User: Which surface does this antibody Fv cover on its target, the pyrimidine/purine nucleoside phosphorylase of Rhodopirellula baltica?

Target: MQVNEYFDGNVTSIAFENGEGRATSGVMLVGDYEFGTSEKELMKIVSGKLEAKLPGEPGFRAYPAGSEFRIDANQKFQVRVIEPTAYLCFYS

Starting design: VH: QVQLVQSGAEVKKPGASVKVSCKASGYTLTDSYTNWVRQAPGQGLEWMGEIRDDYGYTYYDEKFQGRVTMTRDTSISTAYMELSRLRSDDTAVYYCARVVDEEDWSLAYWGQGTTVTVSS VL: DIQMTQSPSFLSASVGDRVTITCRASQSVSSYLAWYQQKPEKAPKRLIYKASTLQSGVPSRFSGSGSGTEFTLTISSLQPEDFATYYCQQDYAPGQTFGQGTKLEIK

This is the structural model for those sequences.
């Protein structure tokens, strides 16, 4: 399995693919991050809590466990991780 | 000056649908959310949902999921809210309100309201 | 959903009084809370956002404070035009929710 590390290991993910498509499963530790996208992403928050400021939005918004958000390809967005957060991300 | 102008009052029978429009004028925002909030007679404010004007992404309150549809036409700066299978307890004033692209999700601008009356 | 509860639901006061309205969230909303004023047959008007930031054009007798789960709207010296219904609203998470309202009437 391909393991991806970001931000000095504070964000780590594992790549996989299933019937829902190409994905990563990962964990983000408490911190502030900026991510870039090369494809459209669907982020699903499994456990934990973060705030995100998505492209074109008025500000940060909370995304608790069970919530999700989308980002278009070739964008940047900001994340504030409030608690260590596990997520799924689907690419298209 | 930014103004939100809503369509006029409507009287409907139970089981019908209503579609309320909300036109932004004076200044057009490029990246903004339109929210819909209703208020039954003598009652408080009830948030119904939001739509992102540019992409049309929606989020509805669970109470209205399956009955409400929010849309927009960016070429005329107009948002729409359609509520189907109307009941007498859907009688209310329906407001559109907009978030301004300034680091806050609260509702800076409000339409004048549209009274929808559902009666047999 | 984050539940918003206002206290009191009804308040009777005189011109010149200092009044305080409280809003409690069922879970932390950080500082993402707004206050609205609504007069009869009018749309709501935003008074305060981000818990304590006064909307431009709103008189300085209005103030907001609090964070997390407890928030307060204060009118330092009540004026005749302040008799209205006041609502808090969390805007921290999707599915924004309003408090039930506080009706402020003249004594």
């Amino acid at each position: 399995m391909q393991v991806n590390e970001y931000f000095d290991g504070n964000v780590t993910s594992i790549a996989f693919e299933n019937g829902e498509g190409r994905a990563t499963s990962g964990v983000m530790l408490v911190g502030d991050y900026e991510f870039g996208t090369s494809e459209k992403e669907l982020m699903k928050i499994v456990s934990g809590k973060l705030e995100a400021k998505l492209p074109g939005e008025p500000g940060f918004r909370a995304y608790p466990a069970g919530s999700e958000f989308r980002i278009d390809a070739n964008q940047k967005f900001q994340v504030r991780v409030i608690e260590p957060t596990a997520y799924l991300c689907f690419y298209s | 000056q930014v103004q939100l102008v809503q369509s006029g009052a409507e009287v409907k029978k139970p089981g019908a649908s209503v579609k309320v429009s909300c036109k932004a004028s004076g200044y057009t925002l490029t990246d903004s959310y339109t929210n819909w909030v209703r208020q039954a007679p003598g009652q408080g404010l009830e948030w119904m949902g939001e739509i992102r004007d540019d992409y049309g992404y929606t989020y509805y309150d669970e109470k209205f999921q399956g009955r409400v549809t929010m849309t927009r036409d960016t070429s005329i700066s107009t948002a729409y809210m359609e509520l189907s299978r109307l009941r007498s307890d859907d009688t209310a004033v329906y407001y559109c309100a907009r978030v301004v692209d300034e680091e806050d999700w609260s509702l800076a601008y409000w339409g004048q309201g549209t009274t929808v009356t559902v009666s047999s | 959903d984050i539940q918003m509860t206002q206290s009191p639901s009804f308040l009777s006061a005189s011109v010149g009084d200092r009044v305080t309205i409280t809003c409690r969230a069922s879970q932390s909303v950080s500082s993402y809370l707004a206050w609205y004023q609504q007069k009869p047959e009018k749309a709501p008007k935003r008074l305060i956002y981000k818990a304590s930031t006064l909307q431009s054009g709103v008189p300085s007798r209005f103030s907001g404070s609090g964070s997390g789960t407890e928030f307060t709207l204060t009118i330092s010296s009540l004026q005749p035009e302040d008799f209205a219904t006041y609502y808090c609203q969390q805007d921290y998470a999707p599915g924004q929710t309003f408090g039930q309202g506080t009706k402020l009437e003249i004594k």

Reply: It covers the loop from P55 to F60 and the adjoining strand at R61 and A62, reaching out to E51 and D72. All structures and effects on binding here come from computed models of the complex, not from measurement. Binder residues carry the label heavy or light, the rest are the target's, and numbering is sequential along each chain. Each round is compared with the reference, the best design so far.

User: Which way does affinity move with heavy D101->L + heavy D104->I + light P94->V + light Q96->L? Both aspartates graze P58, while the proline rests on R61 and the glutamine brushes it.

Reply: Upward, by prediction, and this becomes the reference. Heavy L101 packs against P58, heavy I104 only grazes it, and light L96 has no lasting contact. Light V94 lies against R61 and Y63 and forms a backbone hydrogen bond with A62. Valine has the amide hydrogen that proline lacks, which may help, though the swaps share the credit.

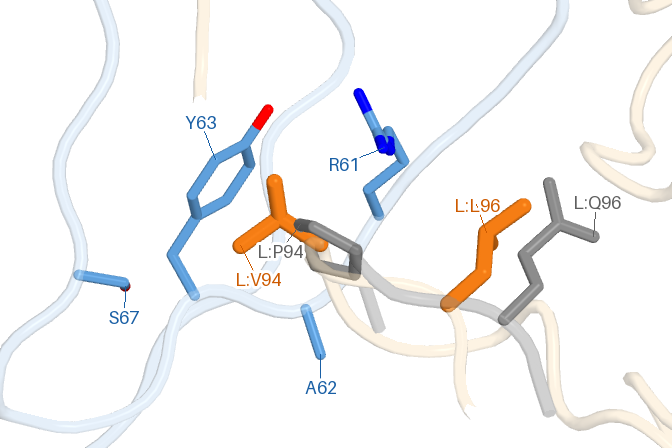
Light P94->V + light Q96->L, with old side chains gray, new ones orange, and target R61, A62, Y63 and S67 blue. Throughout, dashed lines are the polar contacts of just the one model drawn; the discussion ignores those that don't recur across predictions.

User: How does heavy W105->Y + light A93->S fare? The tryptophan covers E57, P58 and R61, and the alanine touches A62.

Reply: It is predicted to fare worse. Heavy Y105 keeps those contacts and hydrogen-bonds to E57 and the G59 backbone, while light S93 bonds to the A62 backbone. These added bonds leave the decline unexplained.

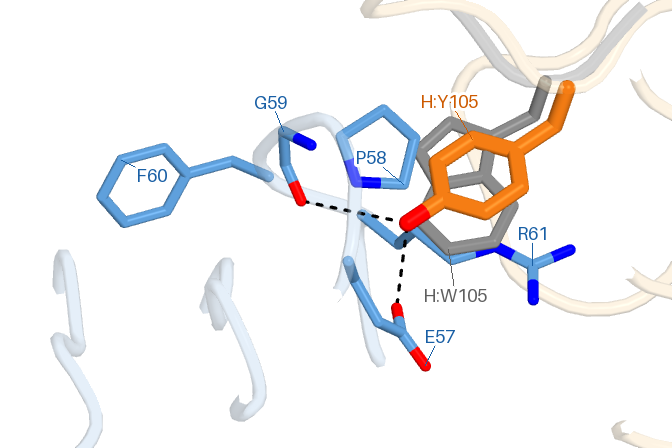
Heavy W105->Y beside target E57 through R61.

User: Would light V94->E compromise the hold? The valine touches R61 and Y63 and bonds to the A62 backbone.

Reply: Yes, severely, in the prediction. No reliable binding arrangement emerges, perhaps because a carboxylate is costly to bury where valine fits.

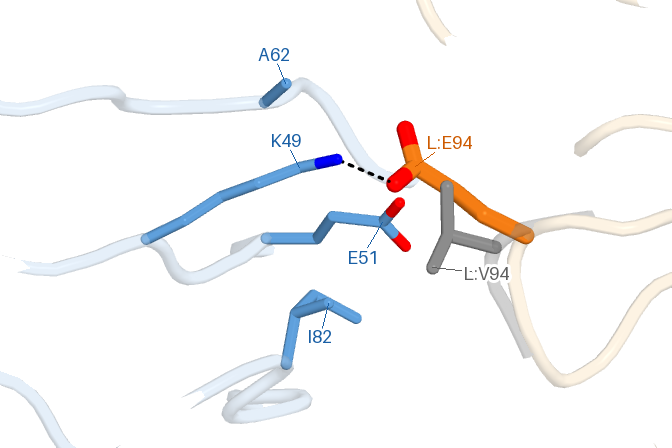
Light V94->E, with the old binder overlaid on the new pose, and target K49, E51, A62 and I82.

User: Is reverting that same valine, light V94->P, likely to gain or lose affinity?

Reply: A large loss is predicted, so valine stays. Proline still meets R61 and Y63, but the backbone bond to A62 disappears, suggesting that this bond matters beyond the packing.

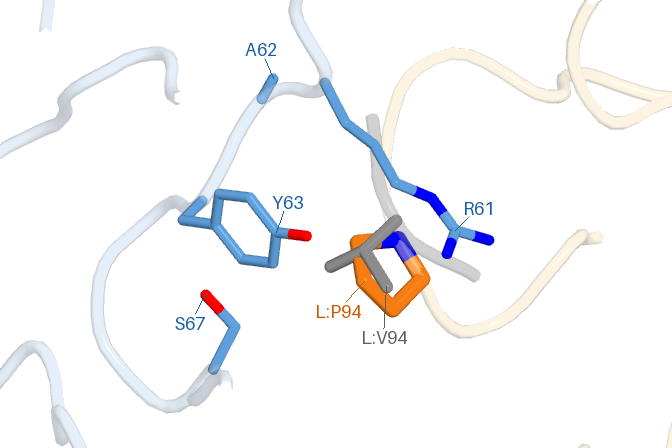
Light V94->P beside target R61, A62, Y63 and S67.

User: Does heavy R52->V + heavy Y55->K + heavy E103->Y + light V94->Y lose or gain affinity? The arginine bonds to the P55 backbone and pairs with E57. The tyrosine touches D72, the glutamate P58, and the valine R61 through Y63.

Reply: It loses a great deal of predicted affinity, and the binder cannot be placed with confidence. Losing the arginine's bonds or crowding light position 94 could each contribute.

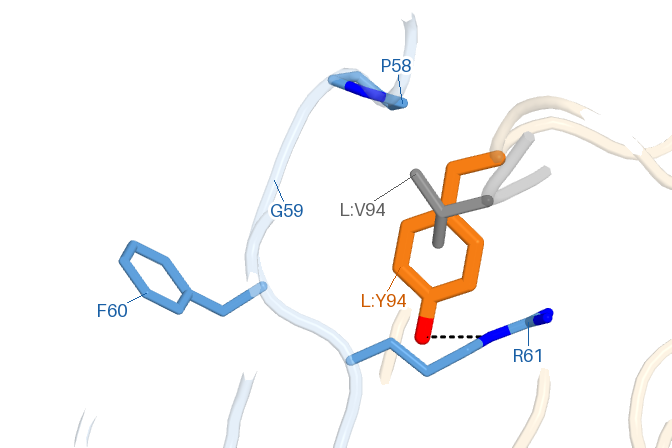
Light V94->Y, with the old binder overlaid on the new pose, and target P58 through R61.

User: Is heavy R52->Y + heavy I104->D + heavy W105->Y + light A93->S an improvement? In order, the old residues hold P55 and E57, graze P58, cover E57, P58 and R61, and touch A62.

Reply: No, a predicted step backward. Heavy Y52 and light S93 make only glancing contacts, and heavy D104 makes none that lasts. Heavy Y105 bonds to E57 and G59 and keeps R61 but leaves P58. A looser grip on the loop may be responsible.

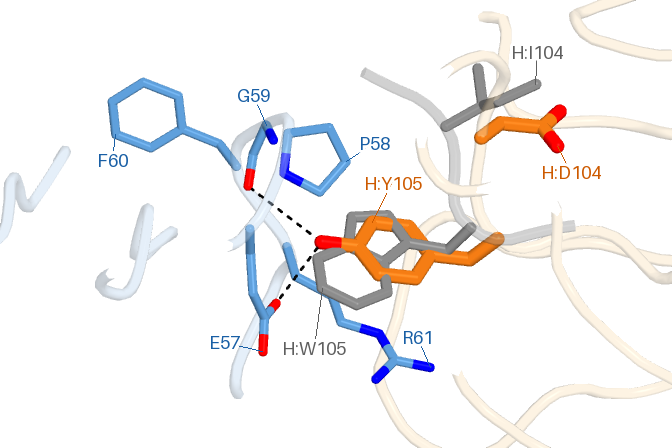
Heavy W105->Y + heavy I104->D beside target E57 through R61.

User: Where does affinity go with light D91->G + light A93->V? The aspartate has no stable contact, and the alanine rests on A62.

Reply: Upward in the model, and both swaps enter the reference. Light V93 packs against P64, light G91 brushes R61, and light Q27 gains a hydrogen bond to K49, although light V94 slips off R61. Valine plausibly suits the nonpolar proline ring, but removing an unused charge may also help.

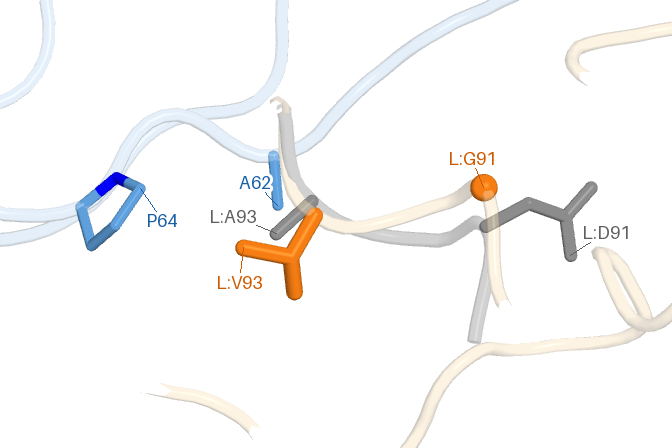
Light A93->V + light D91->G beside target A62 and P64.

User: How does light Y92->W compare? The tyrosine lies against E51 and A62, hydrogen-bonds to E51, and pairs backbones with A62.

Reply: It fares about equally in prediction, so the reference stands. Light W92 keeps the backbone pairing and spreads over E51, F60, R61 and A62. Broader packing may offset the loss of hydrogen bonds, including the one to E51.

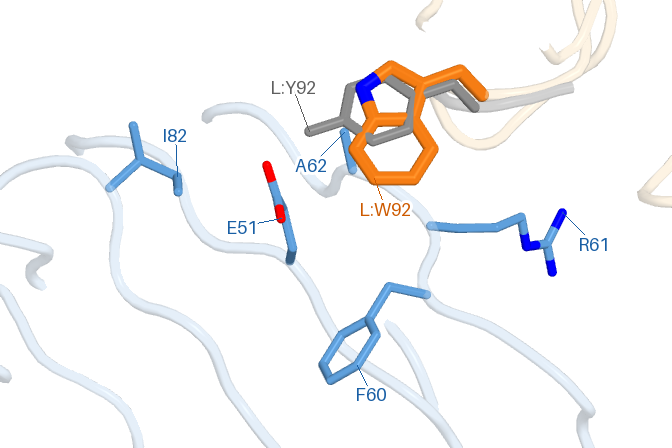
Light Y92->W beside target E51, F60, R61 and A62.

User: Would heavy R52->F + heavy Y55->F + heavy E102->D + heavy W105->Y weaken the hold? The arginine bonds to P55, the tyrosine touches D72, the glutamate has no steady partner, and the tryptophan covers E57 and R61.

Reply: Yes, the modelled hold is far weaker. Heavy F52 loses contact, heavy F55 moves to R70, heavy D102 skims the loop, and heavy Y105 adds a bond to E57. Elsewhere, heavy Y33 loses its hydrogen bond to E57 and heavy E50 its salt bridge with R61, which may explain much of the drop.

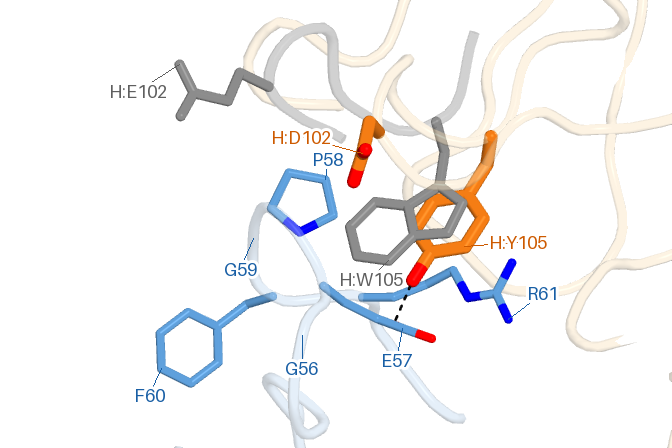
Heavy W105->Y + heavy E102->D beside target G56 through R61.

User: Assess heavy R52->E + heavy I104->D + heavy W105->Y + light L96->Q. The arginine holds P55, the isoleucine now rests on P58, the tryptophan covers E57 and R61, and the leucine has no lasting contact.

Reply: It is expected to lose affinity heavily. Heavy Y105 bonds to E57, but heavy E52 disengages, heavy D104 and light Q96 only skim the target, and heavy E50 again loses R61. Adding negative charge around a loop that carries E57 is probably unfavorable.

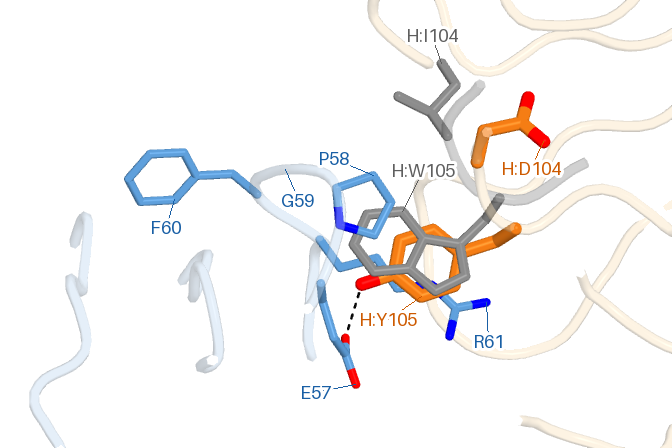
Heavy W105->Y + heavy I104->D beside target E57 through R61.

User: Does heavy W105->V + light Y32->A gain or lose? The tryptophan lies on E57 and R61, and the tyrosine hydrogen-bonds to the F60 backbone.

Reply: It loses predicted affinity. Heavy V105 reaches only R61, and light A32 has no stable contact. Both side chains seem too short to do their predecessors' work.

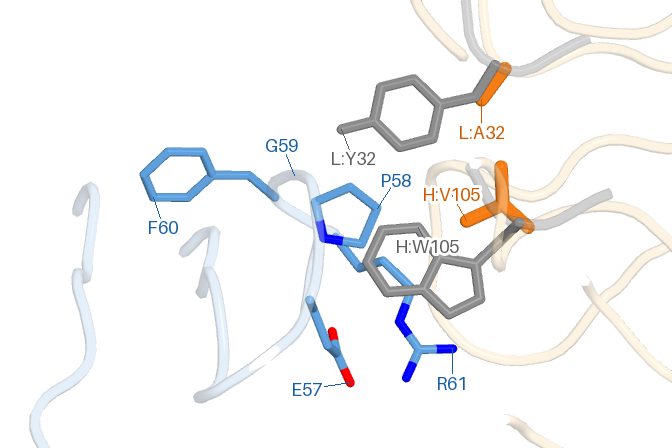
Heavy W105->V + light Y32->A beside target E57 through R61.

User: Does heavy Y33->D + heavy Y57->R + heavy T58->Q + heavy E102->Y improve on the reference? Heavy Y33 bonds to E57, heavy Y57 engages R70 and D72, the threonine's backbone bonds to R70, and the glutamate has no steady partner.

Reply: No, it is a large predicted step backward, with no trustworthy pose. Aspartate near E57 and arginine near R70 could each meet repulsion.

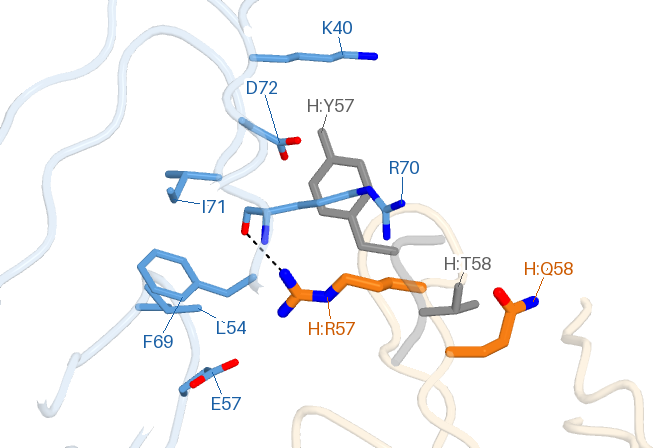
Heavy Y57->R + heavy T58->Q with target K40, E57, R70 and D72.

User: Which direction does affinity take with light Q27->R? The glutamine hydrogen-bonds to K49.

Reply: Downward, as computed. The arginine puts a positive charge close to K49, probably trading a hydrogen bond for repulsion.

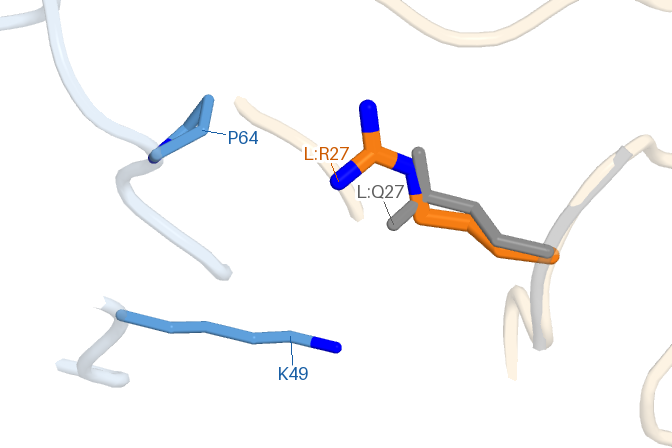
Light Q27->R beside target K49 and P64.

User: How does heavy E102->Y + heavy W105->D do? The glutamate has no regular contact, while the tryptophan covers E57 and R61.

Reply: Far worse in prediction, and no convincing complex forms. A likely cause is replacing a broad ring with a small acid next to E57, though neither swap is tested alone.

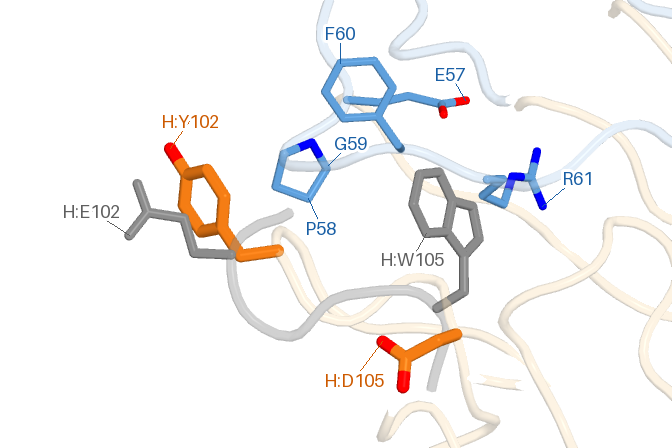
Heavy W105->D + heavy E102->Y with target E57 through R61.

User: Would light Y92->F compromise the hold? The tyrosine packs against both E51 and A62, bonding to the former and to the latter's backbone.

Reply: Unlikely; the predicted hold tightens slightly, making this the reference. Light F92 keeps the backbone bond and covers E51, F60, R61 and A62. The hydrogen bond to E51 appears dispensable, and a plain ring may settle in a little better.

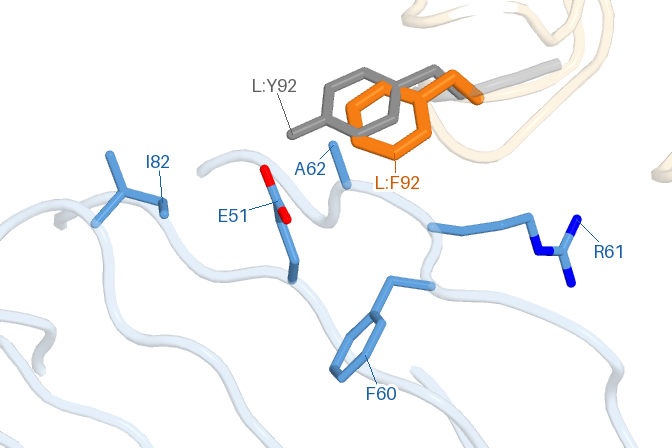
Light Y92->F beside target E51, F60, R61 and A62.

User: Assess heavy Y55->N, where the tyrosine leans on D72.

Reply: A slight gain in affinity is expected, and the swap is kept. Heavy N55 hardly reaches D72, while heavy Y57 now packs against it. The smaller residue may leave its neighbor more room.

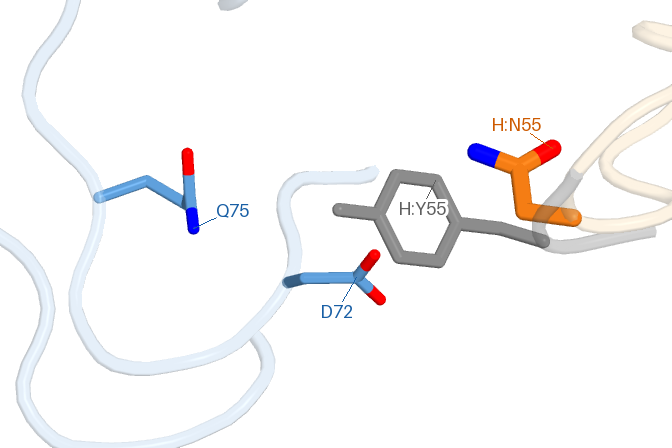
Heavy Y55->N beside target D72 and Q75.

User: Does light Y32->W lose or gain affinity? The tyrosine rests on F60 and bonds to its backbone.

Reply: It loses sharply in the model. Light W32 merely brushes F60, light F92 comes off F60 and R61, and heavy W105 comes off P58. The bulkier ring probably cannot reproduce the hydroxyl's bond and disturbs nearby packing.

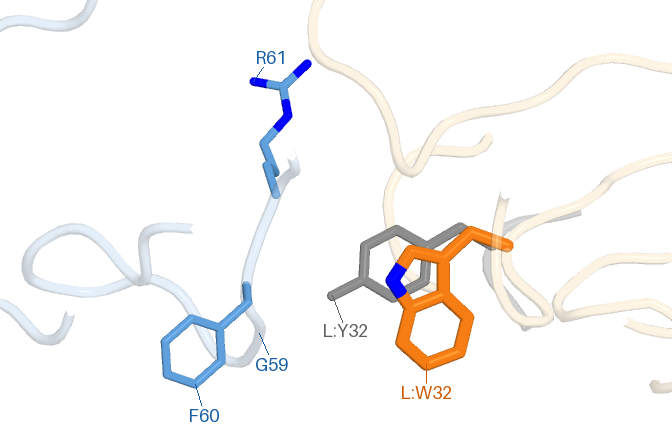
Light Y32->W beside target G59, F60 and R61.

User: Is light F92->Q + light V94->Y an improvement? Both old residues bond to the A62 backbone, with the phenylalanine covering E51 and F60 through A62, and the valine touching Y63.

Reply: No, a major predicted setback, with no dependable pose. Removing one ring and adding another nearby might disrupt the pairing with A62.

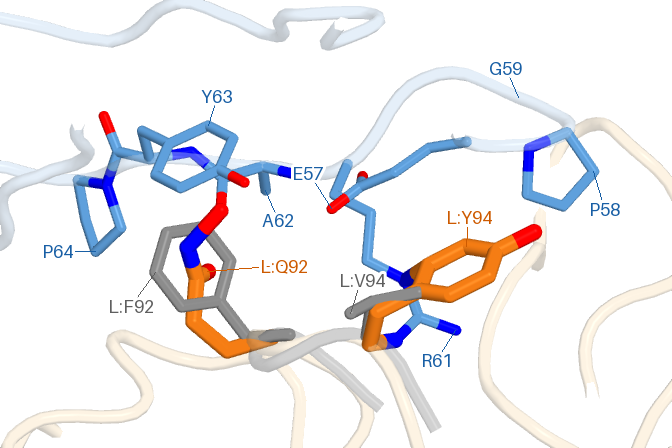
Light F92->Q + light V94->Y, with the old binder overlaid on the new pose, and target E57 through G59 and R61 through P64.

User: Where does affinity move with heavy W105->Y alone? The tryptophan covers E57, P58 and R61.

Reply: Predicted affinity stays about put, and tryptophan remains. Tyrosine covers the same residues and adds a hydrogen bond to E57, perhaps balancing the packing lost by heavy L101 and light Y32. This suggests that the earlier declines involving this swap owe more to its companions, though the references differ.

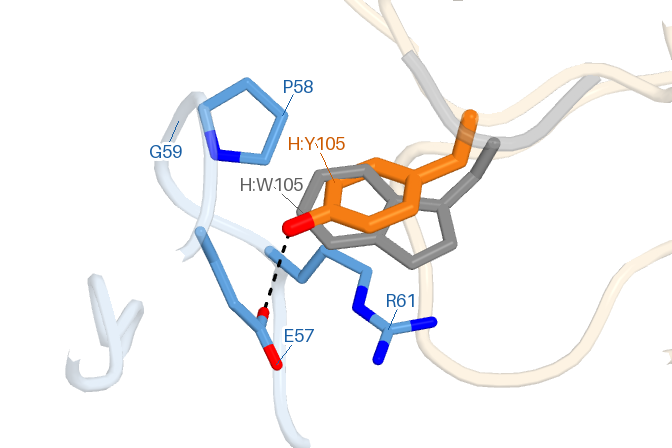
Heavy W105->Y beside target E57, P58, G59 and R61.

User: Which design is best overall, and what does this target want from a binder?

Reply: The best carries heavy Y55->N + heavy D101->L + heavy D104->I + light D91->G + light Y92->F + light A93->V + light P94->V + light Q96->L. It is predicted to bind far better than the start, with a confidently modelled interface.

Final design: VH: QVQLVQSGAEVKKPGASVKVSCKASGYTLTDSYTNWVRQAPGQGLEWMGEIRDDNGYTYYDEKFQGRVTMTRDTSISTAYMELSRLRSDDTAVYYCARVVLEEIWSLAYWGQGTTVTVSS VL: DIQMTQSPSFLSASVGDRVTITCRASQSVSSYLAWYQQKPEKAPKRLIYKASTLQSGVPSRFSGSGSGTEFTLTISSLQPEDFATYYCQQGFVVGLTFGQGTKLEIK

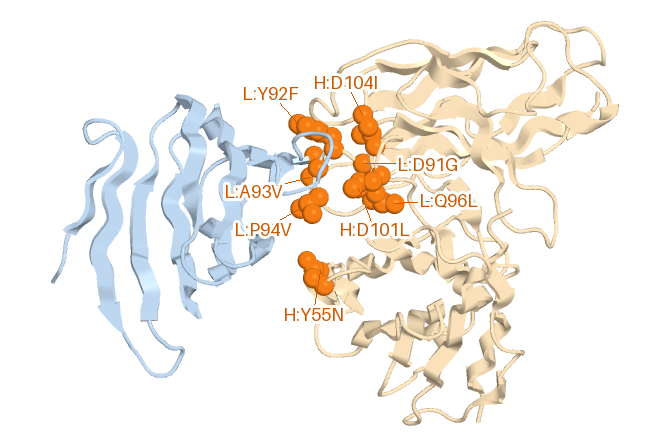
The whole final complex, with the target pale blue, the binder pale orange, and side chains that differ from the start as orange spheres.

Along the target's strand, the predictions favor backbone bonds to A62 from light 92 and 94. Light 92 suits an aromatic ring, with phenylalanine slightly ahead, and light 94 suits valine against Y63. Light V93 on P64 and heavy L101 on P58 add nonpolar packing, though neither is tested alone.

Around the loop, they favor tryptophan or tyrosine at heavy 105 and tyrosine at light 32. They also favor keeping the polar partners: heavy Y33 and heavy R52 for E57, heavy E50 for R61, and heavy Y57 for D72. That evidence comes from contacts and combined swaps. Asparagine is slightly preferred to tyrosine at heavy 55.

They disfavor proline or glutamate at light 94, tryptophan at light 32, and arginine at light 27 beside K49. Less certainly, they disfavor small side chains at heavy 105 and new acids near E57.